Designing a nanobody against a peptidoglycan binding-like domain

A tryptophan on one of the target's helices is the landmark of this site, with a methionine, an isoleucine and two lysines close by. The target is a peptidoglycan binding-like domain-containing protein, possibly just one domain of it, and the binder is a 113-residue nanobody. None of these binders has been made or assayed, so the structures and binding effects are all predictions.

Target sequence: MDIQEDTLAPIVIDLGTARKGQLDESWLRMFGGWIKILLKSMFGDVDIPVKVRGTPSEIRSFAGALNGEKNYMQALQQYGLNDKKTYANKYTLNKSIEKFEKTTGLKWPFK

Starting nanobody: QVQLQESGGGLVQPGGSLRLSCAASGTTLGINHMGWYRQAPGKERELVASIFPDGTTFYAESVEGRFTISRDNVKNTLYLQMNSLKPEDTAMYYCRDLESGSWGQGTQVTVSS

Here is the predicted structure of the unmutated complex.
Amino acid sequence: MDIQEDTLAPIVIDLGTARKGQLDESWLRMFGGWIKILLKSMFGDVDIPVKVRGTPSEIRSFAGALNGEKNYMQALQQYGLNDKKTYANKYTLNKSIEKFEKTTGLKWPFK
Amino acid sequence: QVQLQESGGGLVQPGGSLRLSCAASGTTLGINHMGWYRQAPGKERELVASIFPDGTTFYAESVEGRFTISRDNVKNTLYLQMNSLKPEDTAMYYCRDLESGSWGQGTQVTVSS
Repeated sequence: MDIQEDTLAPIVIDLGTARKGQLDESWLRMFGGWIKILLKSMFGDVDIPVKVRGTPSEIRSFAGALNGEKNYMQALQQYGLNDKKTYANKYTLNKSIEKFEKTTGLKWPFK
Repeated sequence: QVQLQESGGGLVQPGGSLRLSCAASGTTLGINHMGWYRQAPGKERELVASIFPDGTTFYAESVEGRFTISRDNVKNTLYLQMNSLKPEDTAMYYCRDLESGSWGQGTQVTVSS
């Protein structure tokens, strides 16, 4: 008897789309939508497995941006908007986003 | 609370067409990322098509050009038009609200040779 919820196929996100000459505006909007969902999954709201493809540096920069979003959100929850630790986490997030965009040629949906 | 109910499945010949519907309550489909998944026996449940709040669509490579996702915001209903059906499209098809993670109960599509 099959256990169907345990066999959910991952959504594939290819970070090399710009490098492969396949980037367009529709892909960027789709990418932005999937980033929203992935962030919700990181907080346990939605179970959507995701597989990320790219060069090691592309993948590391993507993970950096995602971790930056998580850390900033946690700082907002813990310290509030008007706090040095929250400002520091926002600065770090912005640097992670810059590295991601430079490494991949993609546009991060939140700034 | 989100409730999703699929309909429109059935038995169809190869090359045929079906239109699946997903009626929603407790959520507004027009502002949510919505998707259709399918699962054949012994296989992983996979995303077939999705539609984002801005109307952008995504399709799995295996169905590109044959399936069309759409929605009717007045009826709060999501659709999947399936054309040029193949035996490998045989599966239970599920509607999902990707914002809440909620699933419908599924509707069976069988394409017999």

Numbering runs sequentially along each chain, with no antibody scheme. At the start, the nanobody's His33, Leu47 and Phe52 lie against that tryptophan, the target's Trp34, while its Glu99 forms a salt bridge with the target's Lys40. Every mutation is in the nanobody, and each mutant is built from and compared with the best design so far, which I call the working design.

The first mutant combines asparagine 32 to threonine, histidine 33 to phenylalanine and glutamate 99 to threonine, and computed binding goes down. No reliable pose emerges. Asn32 has no steady contact to lose, but His33 sits against the target's Trp34 and Ile37, and threonine cannot replace Glu99's charge pairing. The three effects can't be separated here.

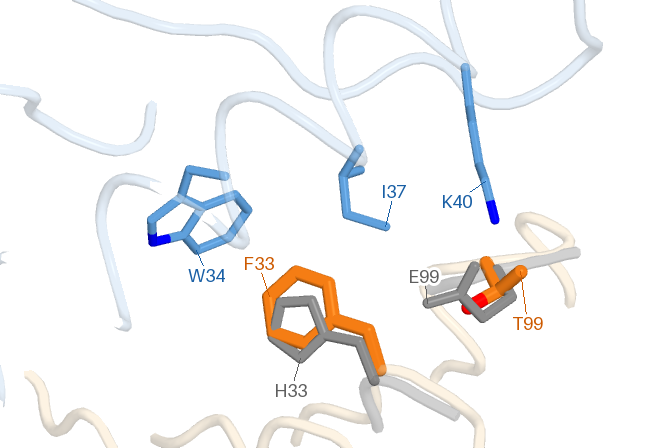
Histidine 33 to phenylalanine and glutamate 99 to threonine near the target's Trp34, Ile37 and Lys40, with old side chains gray, new ones orange and target residues blue. Each close-up shows one of several predicted models, with close polar atoms joined by dashes; the text follows the consensus of the predictions, so the two can differ.

Threonine 57 to leucine, in CDR2, gives a predicted gain. Neither side chain touches the target consistently, so the effect may be indirect: over in CDR3, Leu98 now reaches the target's Trp34 as well as Ile48. Leu57 joins the working design.

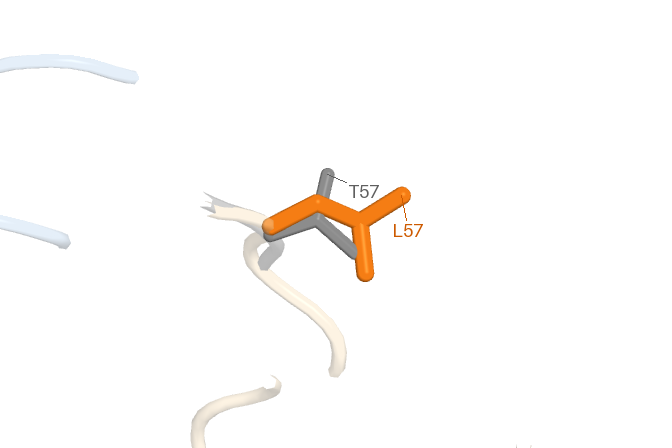
Threonine 57 to leucine, with no target residue near enough to draw.

With histidine 33 to arginine, phenylalanine 52 to isoleucine and arginine 96 to tyrosine, computed binding drops sharply. The model cannot place this mutant with confidence. Plausible costs include a positive charge beside the target's hydrophobic Trp34 and Ile37, a lost ring against its Met30, Gly33 and Trp34, and the removal of Arg96, which hydrogen bonds to the backbone of its Asp47.

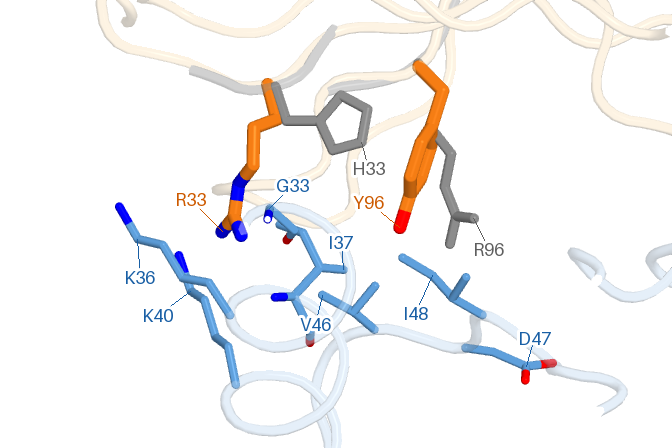
Histidine 33 to arginine and arginine 96 to tyrosine, laid onto the earlier pose, with the target's Gly33, Ile37, Lys40 and Asp47.

Histidine 33 to phenylalanine, phenylalanine 52 to threonine and leucine 98 to phenylalanine together score above the working design. Phe33, in CDR1, keeps histidine's contacts with the target's Trp34 and Ile37 and extends to Met30 and Gly33. The smaller Thr52 retains only Met30, so one ring seems to take over ground from another. Glycine has no side chain, which lets a flat ring lie close to the helix there.

Meanwhile Phe98 adds the target's Ile37 to its Trp34 and Ile48 contacts, and the nanobody's Thr56 picks up the target's Ser26. The credit belongs to the set, and all three mutations carry forward. In this new working design, Glu99 pairs with the target's Lys36.

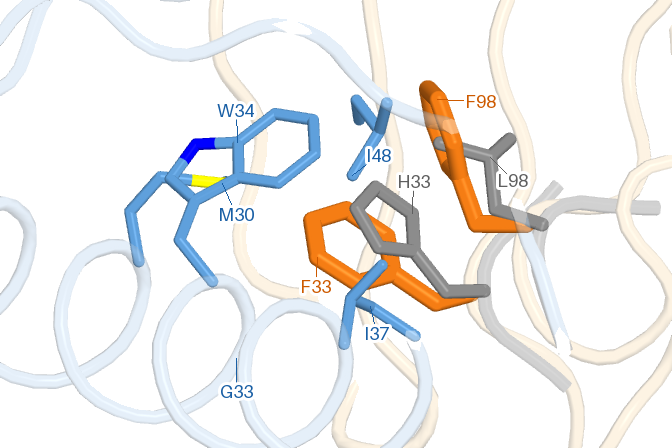
Leucine 98 to phenylalanine and histidine 33 to phenylalanine among the target's Met30, Gly33, Trp34, Ile37 and Ile48.

Threonine 56 to valine, leucine 57 to tyrosine and arginine 96 to serine bring a large predicted loss, with no dependable pose. Thr56 rests against the target's Ser26, Arg29 and Met30, while Leu57 only grazes Ser26 and Met30. Serine is probably too short to replace Arg96's bond to the target's Asp47, though the CDR2 mutations could matter too.

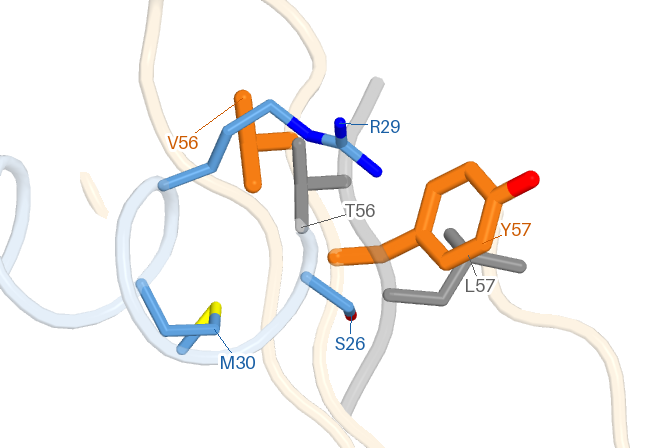
Threonine 56 to valine and leucine 57 to tyrosine beside the target's Ser26, Arg29 and Met30.

The mutant with arginine 96 to lysine, glutamate 99 to aspartate and serine 102 to alanine scores below the working design. Lys96 lies against the target's Ile48 but lacks the hydrogen bond to Asp47. Asp99 trades the salt bridge with the target's Lys36 for one with Lys40, plus a backbone hydrogen bond. Position 102 makes no steady contact either way. Even with both charges preserved, the partners change, perhaps because these side chains are shorter.

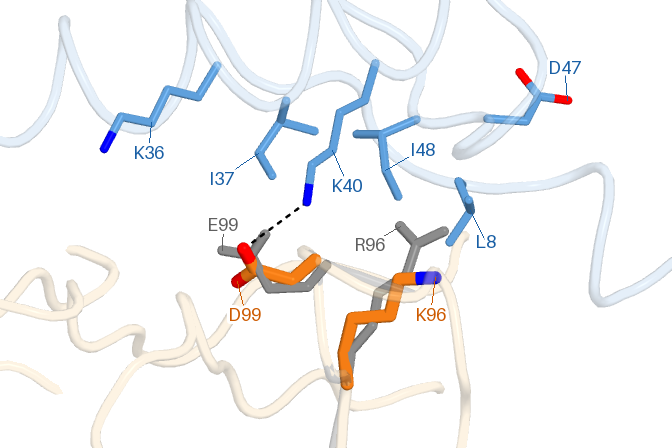
Glutamate 99 to aspartate and arginine 96 to lysine near the target's Lys36, Lys40, Asp47 and Ile48.

Phenylalanine 33 to tyrosine sends computed binding far down and leaves the pose uncertain. The only addition is a hydroxyl. My inference is that the ring fits against the target's Met30, Gly33, Trp34 and Ile37 with little room for an extra polar group at its tip.

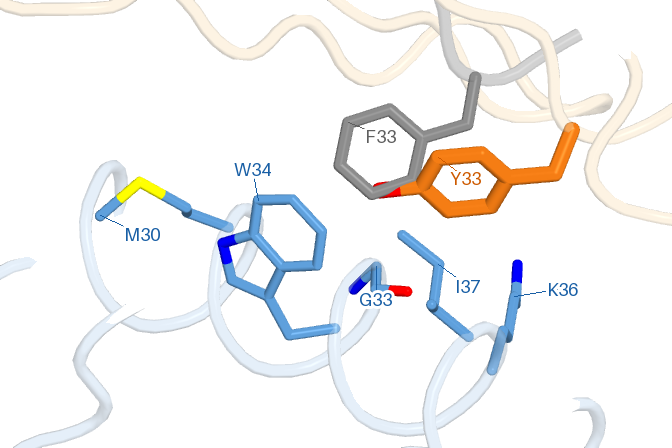
Phenylalanine 33 to tyrosine with the target's Met30, Gly33, Trp34, Lys36 and Ile37.

Phenylalanine 33 to valine also scores far below the working design. There is again no trustworthy pose, but valine is hydrophobic, so greasiness alone seems insufficient. A short, branched side chain probably cannot cover the stretch of helix that the ring does.

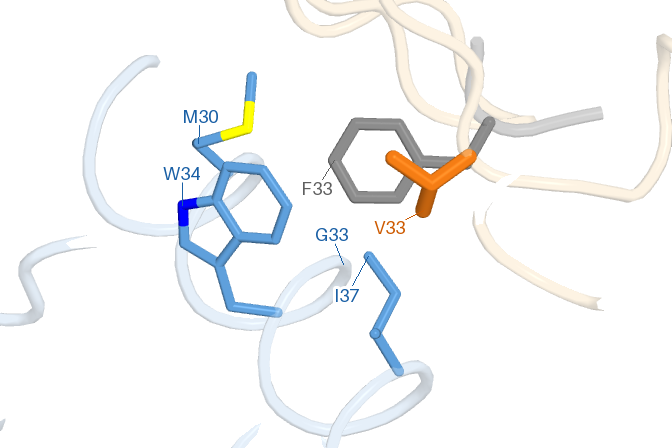
Phenylalanine 33 to valine facing the target's Met30, Gly33, Trp34 and Ile37.

Glutamate 99 to threonine, this time alone, produces a large predicted loss. The salt bridge to the target's Lys36 disappears, and Thr99 merely brushes Lys40 and Val46. The nanobody's Phe33 also loses the target's Met30, suggesting that the charge pair helps seat the wider interface. This mutation may also have contributed to the first mutant's result.

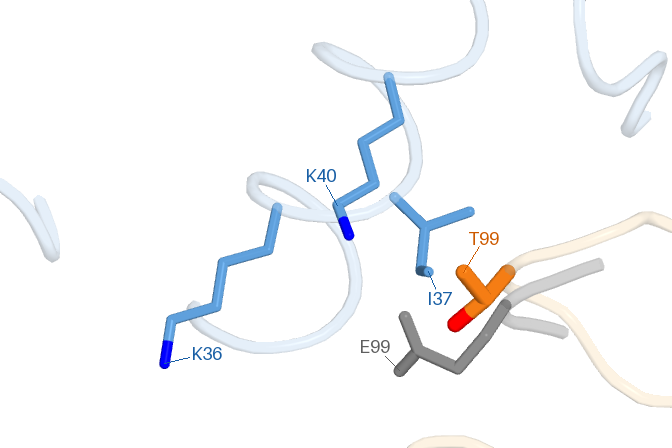
Glutamate 99 to threonine near the target's Lys36, Ile37 and Lys40.

For phenylalanine 98 to valine, computed binding falls steeply and no convincing pose remains. Phe98 spans the target's helical Trp34 and Ile37 and its loop residue Ile48. The earlier leucine reached two of these, and the still shorter valine likely cannot bridge the gap.

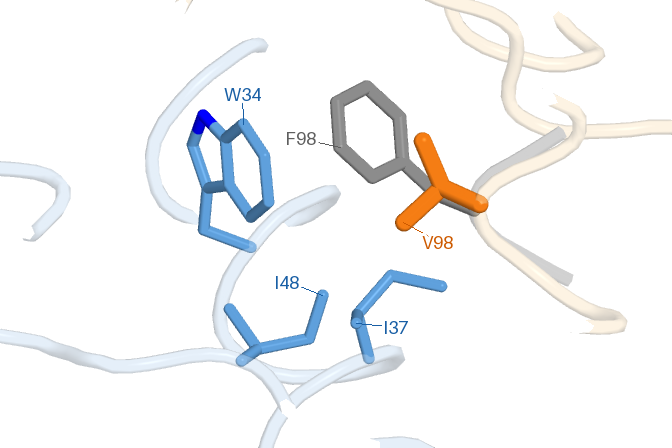
Phenylalanine 98 to valine with the target's Trp34, Ile37 and Ile48.

Combining phenylalanine 33 to glycine, aspartate 54 to asparagine and phenylalanine 58 to arginine scores far lower, with the pose unresolved. Asp54 only skims the target's Arg29, but the other two mutations each remove a ring from Met30. Given the single mutants at position 33, glycine could account for the drop, although it isn't isolated.

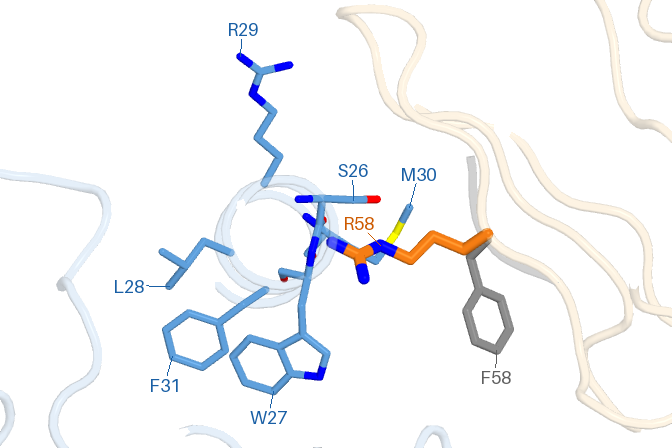
Phenylalanine 58 to arginine, laid onto the earlier pose, beside the target's residues Ser26 through Phe31.

Phenylalanine 58 to tyrosine leaves computed binding about level. Either ring lies against the target's Met30, so there appears to be room for a hydroxyl here, unlike at position 33. The working design keeps Phe58.

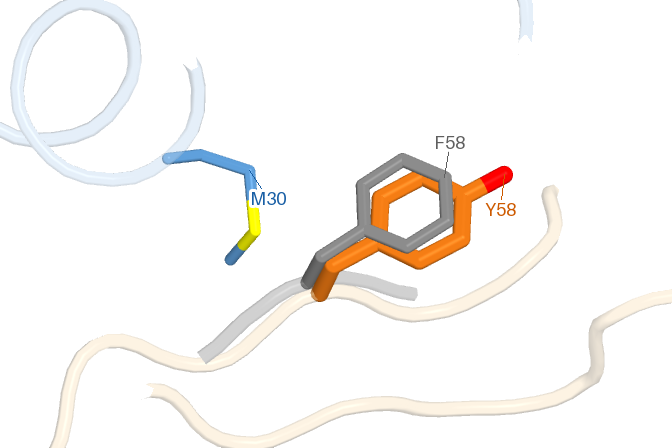
Phenylalanine 58 to tyrosine against the target's Met30.

Phenylalanine 33 to leucine, aspartate 54 to arginine and glycine 101 to valine add up to a heavy predicted loss. The pose is too uncertain to assign a cause. Leucine lacks the flat face of Phe33, Arg54 puts a like charge near the target's Arg29, and Val101 adds bulk where glycine just meets the target's Val46.

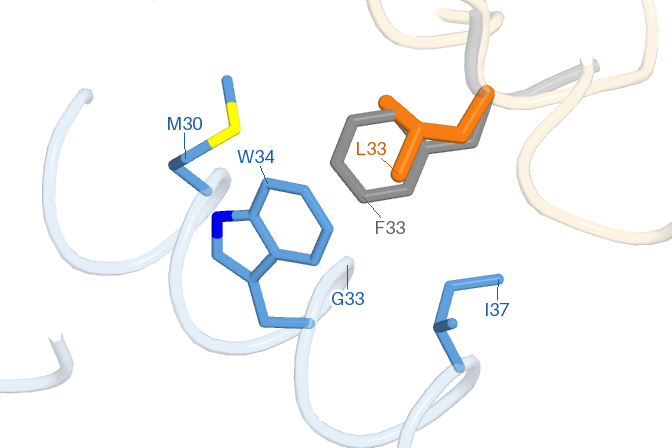
Phenylalanine 33 to leucine, laid onto the earlier pose, with the target's Met30, Gly33, Trp34 and Ile37.

Glutamate 99 to tyrosine takes computed binding down a long way, without a credible pose. Like threonine, tyrosine cannot form the salt bridge with the target's Lys36. A small neutral residue and a large one both lose, which points to charge as the likely requirement.

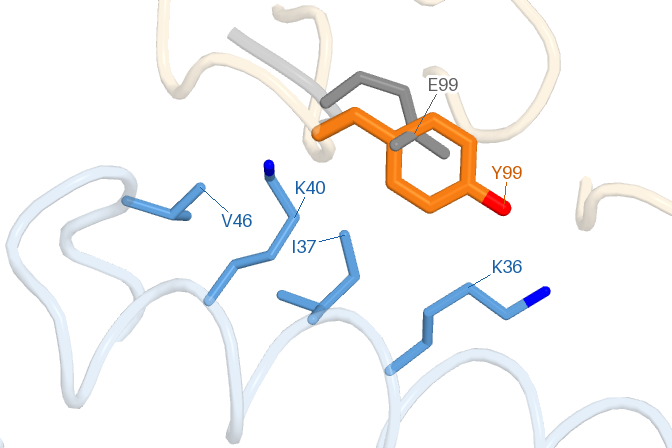
Glutamate 99 to tyrosine near the target's Lys36, Ile37, Lys40 and Val46.

With threonine 56 to glycine, computed binding goes up. Position 56 itself now only glances off the target's Ser26, Arg29 and Met30, but its neighbors gain. The nanobody's Ser50 reaches Met30, and its Asp54 settles against Arg29 with a backbone hydrogen bond. Glycine's small size and flexibility may let CDR2 fit the helix better. Gly56 enters the working design.

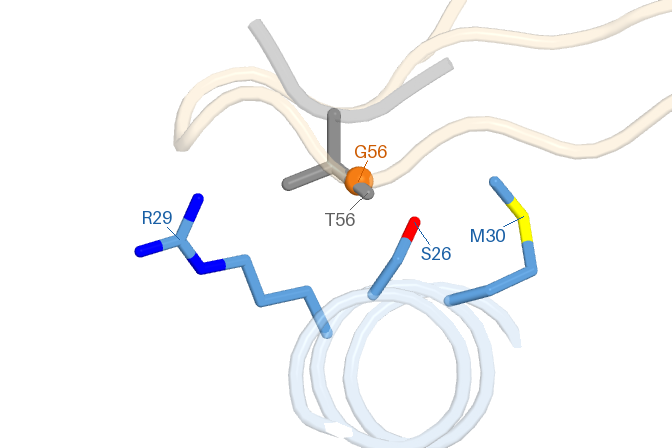
Threonine 56 to glycine beside the target's Ser26, Arg29 and Met30.

Serine 100 to lysine makes essentially no predicted difference. Both residues have only fleeting contact with the target's Val46, so the added charge apparently finds no partner. Ser100 stays.

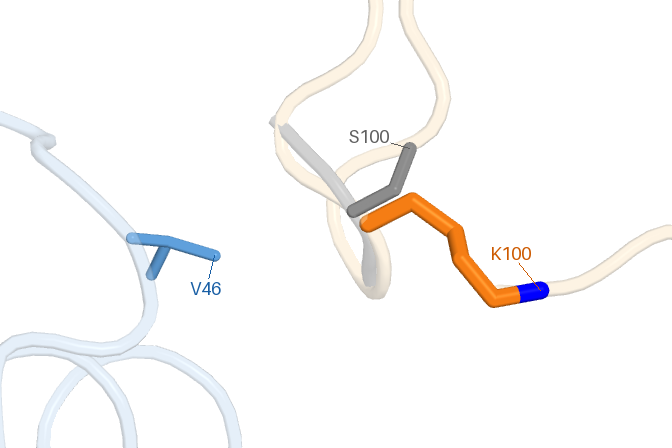
Serine 100 to lysine near the target's Val46.

The best design overall carries Phe33, Thr52, Gly56, Leu57 and Phe98. It scores far above the start, with a confidently modelled interface in which Leu57 also makes a backbone hydrogen bond to the target's Ser26.

Final nanobody: QVQLQESGGGLVQPGGSLRLSCAASGTTLGINFMGWYRQAPGKERELVASITPDGGLFYAESVEGRFTISRDNVKNTLYLQMNSLKPEDTAMYYCRDFESGSWGQGTQVTVSS

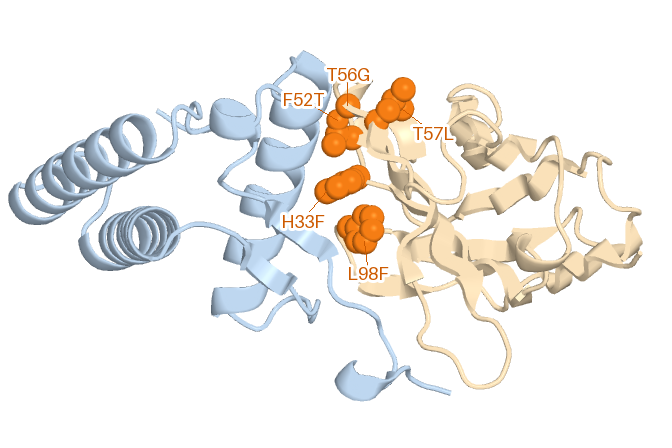
The whole final complex, with the target pale blue, the nanobody pale orange and side chains that differ from the start as orange spheres.

For this target, the predictions favor phenylalanines at nanobody positions 33 and 98, covering the hydrophobic surface from the target's Met30 through Trp34 and Ile37 to Ile48. They favor glutamate at 99 to meet the target's Lys36 and, less certainly, arginine at 96 for its Asp47 backbone. In CDR2 they favor glycine at 56 and leucine at 57, and accept phenylalanine or tyrosine at 58.

The framework contacts are never varied, but they persist: the nanobody's Tyr37, Glu44, Arg45 and Trp103 hold the target's Thr7 to Ala9, and its Leu47 meets the target's Ile11 and Trp34. The clearest predicted costs come from valine at 33 or 98, a hydroxyl on the ring at 33, and a neutral residue at 99.